# Reading the interface between a minibinder and head decoration protein D

The target, head decoration protein D from an unclassified Caudoviricetes phage: MPLLVKQSLRSSEPKALTFVDLDGSTDSFPYSAAQRAFLILQNSSGSPVTITLLGDEATAVNRQGITSIDVSAGKSVTVPANGSQVVDLINAGAYLTDANGMPDITGATSVISAALVTA

The starting minibinder, 64 residues long: SRRYRLVVDVKKEELFFEDIDTGEILLHPNLKLKPGVKFPEENARLFASAFIEDGSLEVIIINN

This is the structural model for those sequences.
Amino acid sequence: MPLLVKQSLRSSEPKALTFVDLDGSTDSFPYSAAQRAFLILQNSSGSPVTITLLGDEATAVNRQGITSIDVSAGKSVTVPANGSQVVDLINAGAYLTDANGMPDITGATSVISAALVTA
Amino acid sequence: SRRYRLVVDVKKEELFFEDIDTGEILLHPNLKLKPGVKFPEENARLFASAFIEDGSLEVIIINN
């Protein structure tokens, strides 16, 4: 159910980020290729967790000189045990094409929390 | 070109991004990390990348 909300980080004053615990079934976030954004992930467990980012229109990508890359399986992101991960969403764009601009996050549990931030 | 510093204070859960020459503070977020969660230098550099247009970056990690 969690829908992540964009949070701007530009401030000369301390600004607390809001992290949302993921539930692994209906997590989604707004994405636009026109806006630089990052996904910050925390893993409070003692085991690495791999999540998947996927837009509902992500399809195989044919690149010159390379066999077709199938992005329909999504972008895998591993968050280390007791650690964090930052995903620069510009680098995942082919995986995030979505009819409603709301790609999904799957594979998480509540030990993973996320903040969506914009530059 | 400009010189920037990004300080990540893990115990205070703060990122502190500044222009070294002017002292201007560009970012100062509280990350609100859960207890025991690490925030490595690679993550800090990725954060800073969106704010550096022309210049150099020094990254300092404080783990006291």

A long binder loop runs past target Leu9, along Pro14 to Leu17, and on to Gln42, Asn82 and Ser84. The binder helix that follows lies across target strands bearing Phe38, Ile40 and Val86. All structures here are computed, and every effect on binding is a prediction rather than a measurement. Each trial edits the best design so far, called the incumbent, and is compared with it.

## The long loop and the end of the helix

Trial 1 combines L26D and A50V. Binder Leu26 only grazes target Arg10 and Ser11, while Ala50, in the helix, rests against target Arg36 and Phe38. True or false: the pair is predicted to cost binding?

True, and heavily. The variant has no reliable pose. Valine may crowd a tight space, or aspartate may unsettle the loop, but their effects cannot be separated.

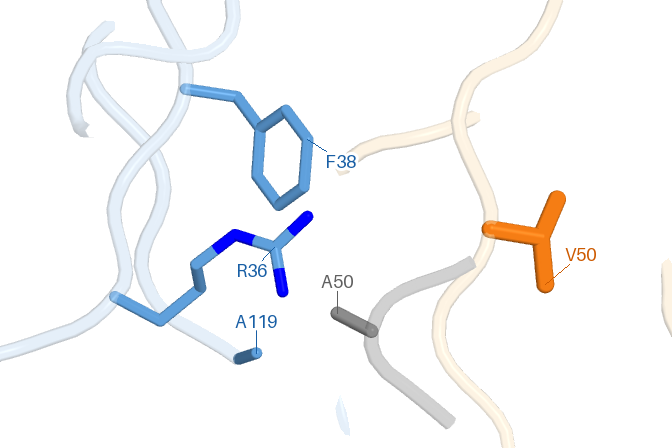
A50V overlaid on the incumbent's pose, with the old side chain gray, the new one orange, and target Arg36, Phe38 and Ala119 blue. These views use one predicted model apiece and draw its polar contacts as dashes; a bond that most other predictions lack is treated as absent in the text.

Trial 2 makes F51M, replacing a helix ring that touches target Ala119. Does this improve predicted binding?

No, it is a regression, and the binder's placement becomes uncertain. Flexible methionine probably fills this spot less well than a flat, rigid ring.

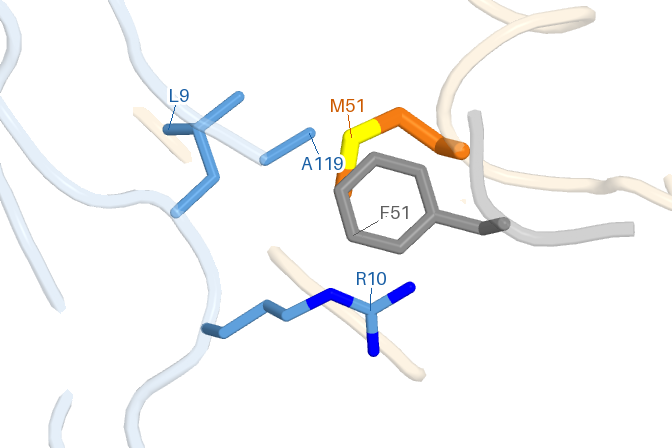
F51M beside target Leu9, Arg10 and Ala119.

Trial 3, L33A, shortens a loop side chain that lies against target Gln42. Does it strengthen the modelled hold on the target?

No, predicted binding gets much weaker, with no dependable pose. That contact alone hardly explains the loss, so leucine may also support the binder's own loop.

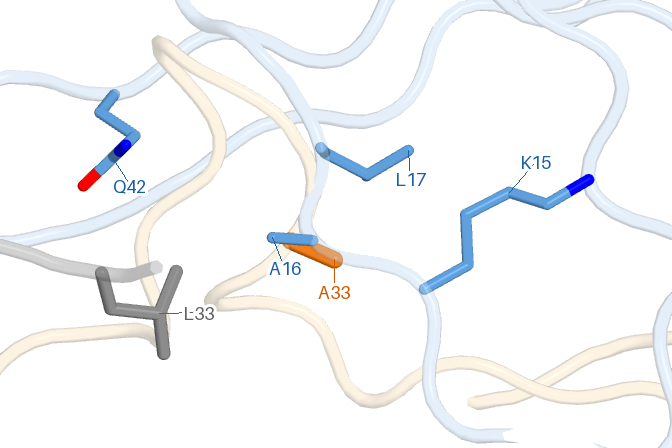
L33A overlaid on the incumbent's pose, near target Lys15, Ala16, Leu17 and Gln42.

Trial 4 pairs K38A with F51W. Binder Lys38 hydrogen-bonds through its backbone to target Asn82 and Ser84, and binder Phe51 meets target Ala119. Is binding expected to get worse or better?

Worse, most likely, and no clear pose emerges. Since alanine keeps the backbone groups, tryptophan's bulk is a plausible cause, though neither edit is tested alone.

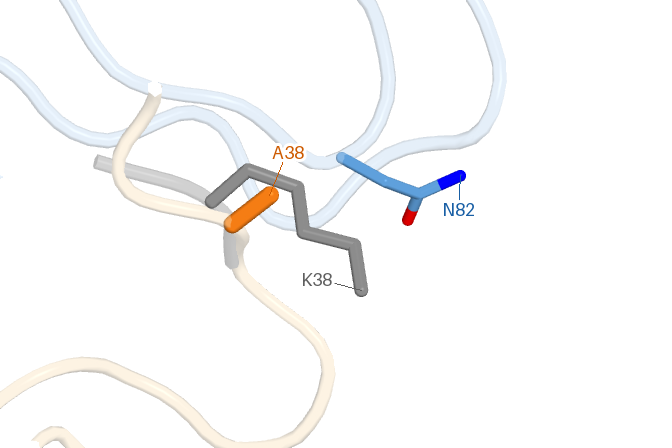
K38A beside target Asn82.

For trial 5, imagine the incumbent with L27K and A50S. Binder Leu27 touches target Leu9, and binder Ala50 sits against target Arg36 and Phe38. How would predicted affinity compare?

It is far lower, without a trustworthy pose. Both edits bring polar groups to nonpolar contacts, so either could be responsible.

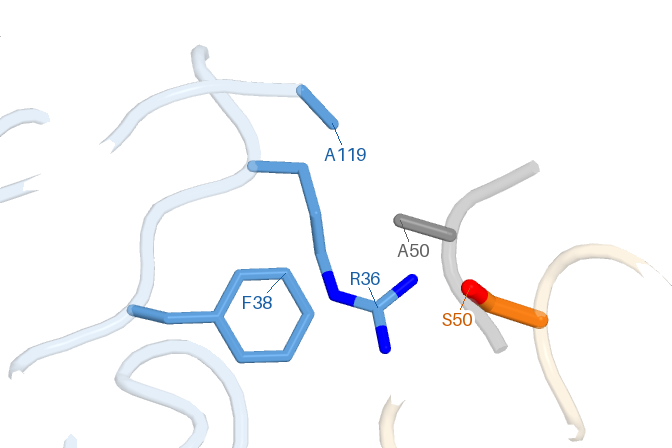
A50S overlaid on the incumbent's pose, near target Arg36, Phe38 and Ala119.

Trial 6 makes L27M alone, at the same loop contact with target Leu9. How would you characterise its predicted effect?

Strongly favourable: modelled binding improves greatly, and L27M joins the incumbent. Met27 still meets target Leu9, binder Ile25 now reaches target Ser12, and binder Phe47 trades target Val117 for Phe38. An unbranched nonpolar chain may let both loop and helix settle more comfortably.

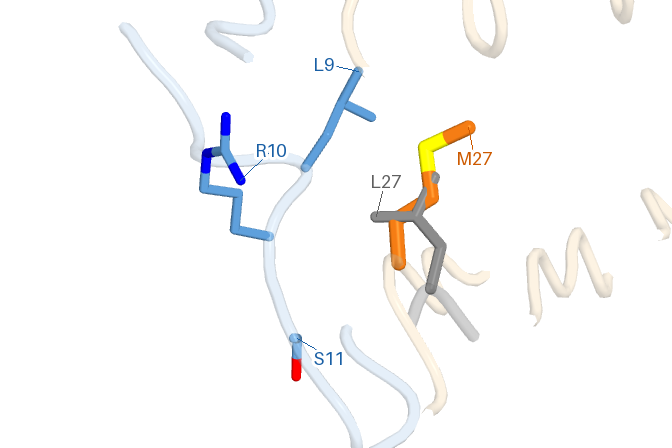
L27M beside target Leu9, Arg10 and Ser11.

Trial 7 combines F17L and N30I. Binder Phe17, in the second strand, has no lasting target contact. Binder Asn30 pairs its backbone with target Lys15 and Leu17, and its side chain also touches and hydrogen-bonds to Lys15. True or false: predicted binding falls?

False; the model gains binding, and both edits carry forward. Ile30 keeps the backbone pairing and lies against target Pro14, Lys15 and Ala16, while binder Leu33 leaves target Gln42. Broader nonpolar packing may outweigh the lost side-chain hydrogen bond, although F17L could contribute through the fold.

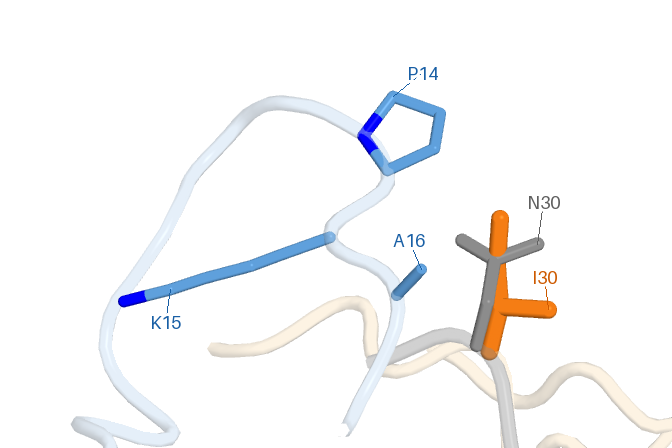
N30I beside target Pro14, Lys15 and Ala16.

## The helix face and its approach

Trial 8, F47L, shrinks a helix residue that contacts target Leu9, Phe38, Ile40 and Val86. Does this variant represent an improvement in predicted binding?

Yes, and it becomes the incumbent. Leu47 keeps those partners except Leu9. Binder Asn43 adds a hydrogen bond to the backbone of target Ser84 and contact with Gln85, while binder Leu26 loses its backbone bond to target Ser11. Leucine may seat the helix better on this hydrophobic patch.

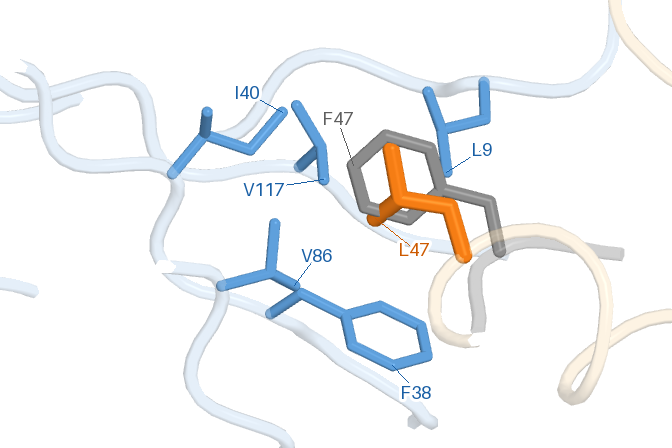
F47L among target Leu9, Phe38, Ile40, Val86 and Val117.

Trial 9 joins V37S to S49M. Binder Val37, in the loop, nestles against target Ser44 and Gly83, and binder Ser49, in the helix, hydrogen-bonds to target Arg36. Do these edits strengthen the computed hold?

No, predicted binding gets far weaker. Ser37 merely brushes the target, and Met49 finds no steady partner. Binder Leu33 regains target Gln42, but binder Lys32 loses its bond there, and binder Leu46 leaves target Phe38 and Asp88. Lost packing, the lost bond to Arg36, or both could be to blame.

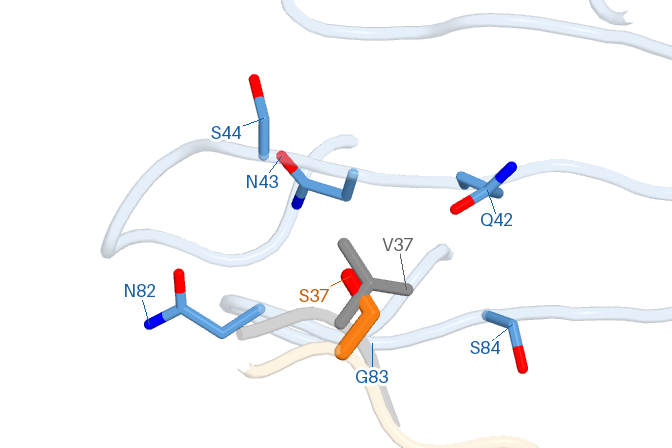
V37S beside target Gln42 to Ser44 and Asn82 to Ser84.

## The loop along target Pro14

Trial 10 makes H28Q. Binder His28 lies against target Glu13 and Pro14 and shares a backbone hydrogen bond with Lys15. Does predicted binding get worse or better?

Most likely neither, so the incumbent stays. Gln28 makes the same contacts, suggesting that the ring is dispensable.

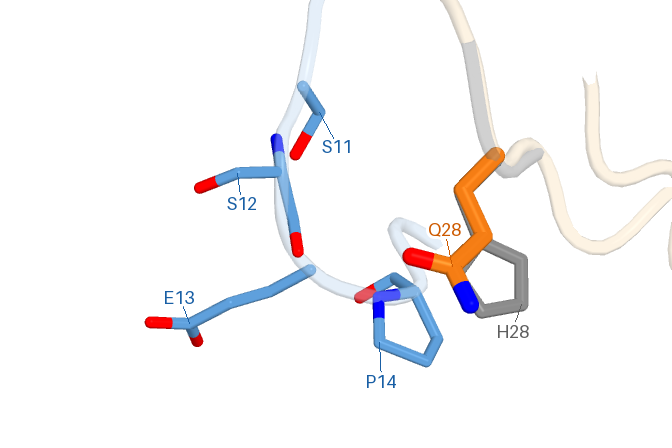
H28Q beside target Ser11, Ser12, Glu13 and Pro14.

For trial 11, imagine H28D instead, replacing the same histidine beside target Glu13, Pro14 and Lys15. How would modelled affinity compare?

It is lower than the incumbent's. Asp28 keeps only Pro14. Binder Ile25 and Lys32 lose their links to target Ser12 and Gln42 respectively, though binder Leu31 picks up target Phe19. Because neutral glutamine is tolerated, repulsion from target Glu13 is a reasonable inference, as is aspartate's shorter reach.

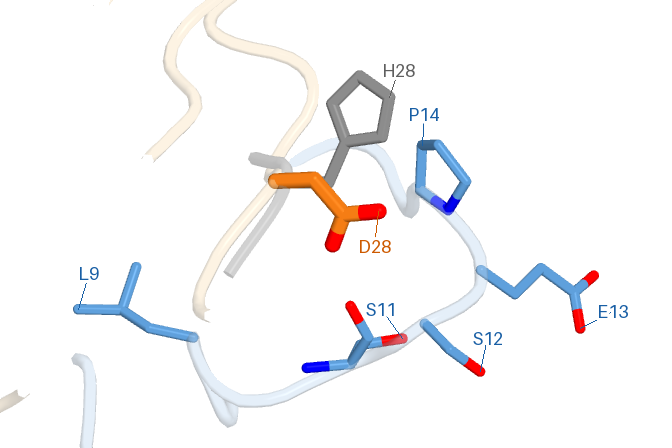
H28D beside target Leu9 and Ser11 to Pro14.

Trial 12 combines P29V and K32E. Binder Pro29 touches target Leu9 and Leu17, while binder Lys32 touches target Ala16 and bonds through its backbone to Gln42. What is the predicted effect on binding?

Neutral, and neither edit is kept. Both new residues retain those contacts. Binder His28 gains a backbone bond to target Ser11, and binder Ile30 stops packing against target Lys15. Valine's nonpolar surface and the unchanged backbone at position 32 probably explain the tolerance.

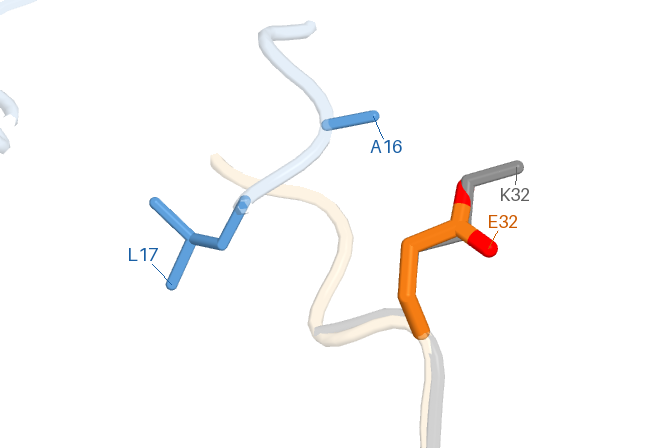
K32E beside target Ala16 and Leu17.

## The hydrophobic patch and the turn at target Asn82

Trial 13, L47Q, replaces the helix leucine resting on target Phe38, Ile40 and Val86. True or false: this costs predicted binding?

True, a great deal, and the pose is no longer reliable. Glutamine is similar in size, so the likely penalty is burying a polar amide among hydrophobic side chains.

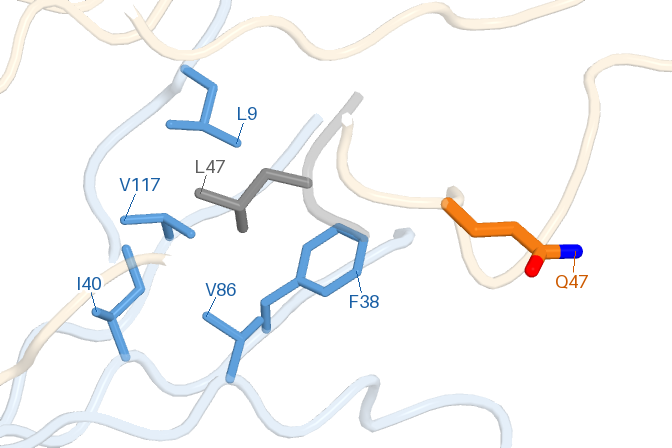
L47Q overlaid on the incumbent's pose, among target Leu9, Phe38, Ile40, Val86 and Val117.

Trial 14 makes K38N, where the binder's loop backbone bonds to target Asn82 and Ser84. Is this an improvement in computed binding?

No, it is neither better nor worse, and the incumbent stands. Asn38 preserves those bonds, though binder Asn43 loses its bond to the backbone of target Ser84. Position 38 appears to work mainly through its backbone.

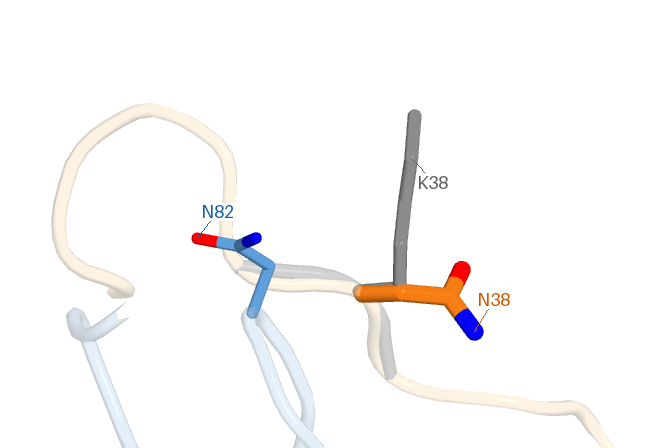
K38N beside target Asn82.

Trial 15, L47S, returns to the leucine facing target Phe38, Ile40 and Val86. Does serine strengthen the predicted hold?

No, modelled binding weakens sharply, with no settled pose. Small, polar serine presumably leaves the patch poorly covered.

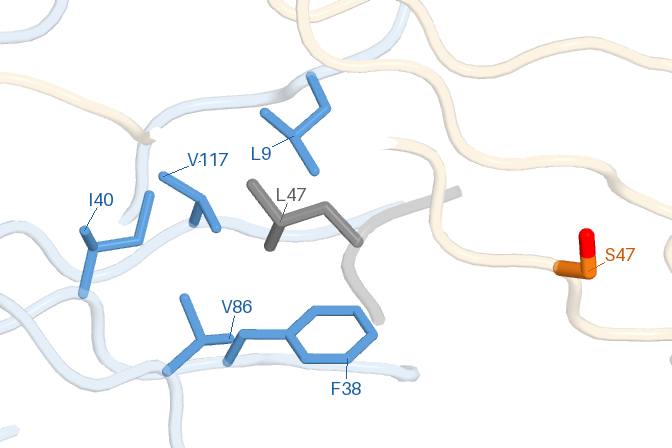
L47S overlaid on the incumbent's pose, among target Leu9, Phe38, Ile40, Val86 and Val117.

Trial 16 pairs V37H with L47V. Binder Val37 touches target Ser44 and Gly83, and binder Leu47 covers target Phe38, Ile40 and Val86. Is binding expected to get worse or better?

Much worse, most likely. His37 hydrogen-bonds to target Gln42 and touches Asn82 and Gly83, while Val47 reaches only Phe38. Binder Leu33 regains target Gln42, but binder Lys34 loses its salt bridge to target Asp21, and binder Lys38 its backbone pairing with target Asn82 and Ser84. Histidine may displace the loop and valine may be too short, but their shares are unknown.

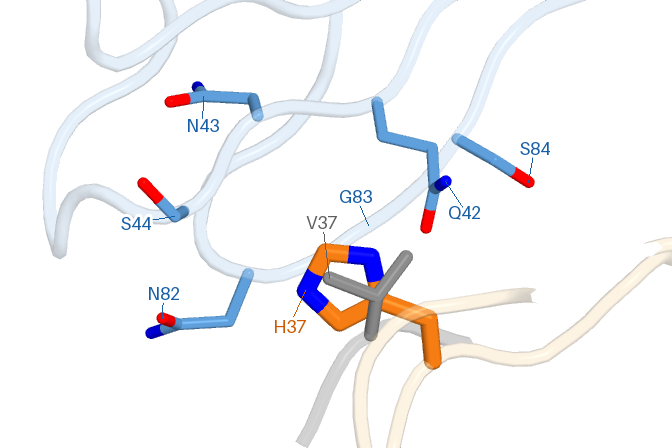
V37H beside target Gln42 to Ser44 and Asn82 to Ser84.

## The whole interface

The best design carries F17L, L27M, N30I and F47L, and is predicted to bind far better than the start.

Its sequence: SRRYRLVVDVKKEELFLEDIDTGEILMHPILKLKPGVKFPEENARLLASAFIEDGSLEVIIINN

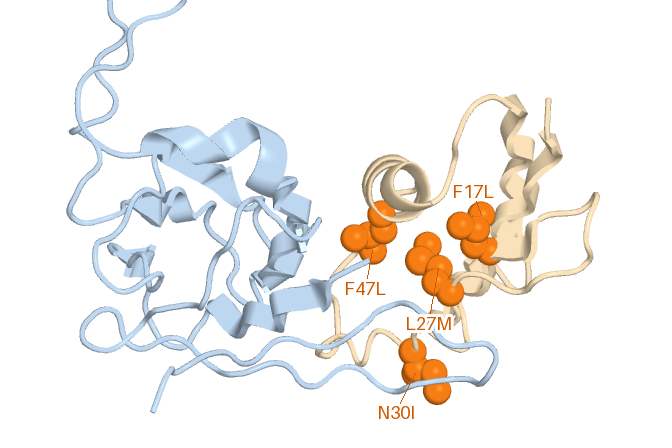
The final complex, with the target pale blue, the binder pale orange, and side chains that differ from the start as orange spheres.

On the binder's helix, the predictions favor leucine at position 47, covering target Phe38, Ile40 and Val86. Phenylalanine does less well there, and glutamine and serine far worse. At position 51, phenylalanine is preferred to methionine.

In the binder's loop, they favor methionine at 27 against target Leu9, leucine over alanine at 33, and isoleucine at 30, tested only alongside F17L. Backbone hydrogen bonds from positions 28, 30 and 38 appear to anchor the loop, with room for a neutral amide at 28 or 38.

The predictions discourage aspartate at 28, next to target Glu13. On the weaker evidence of paired edits, they also favor avoiding charge at 26 and 27 and keeping binder Val37, Ser49 and the small Ala50.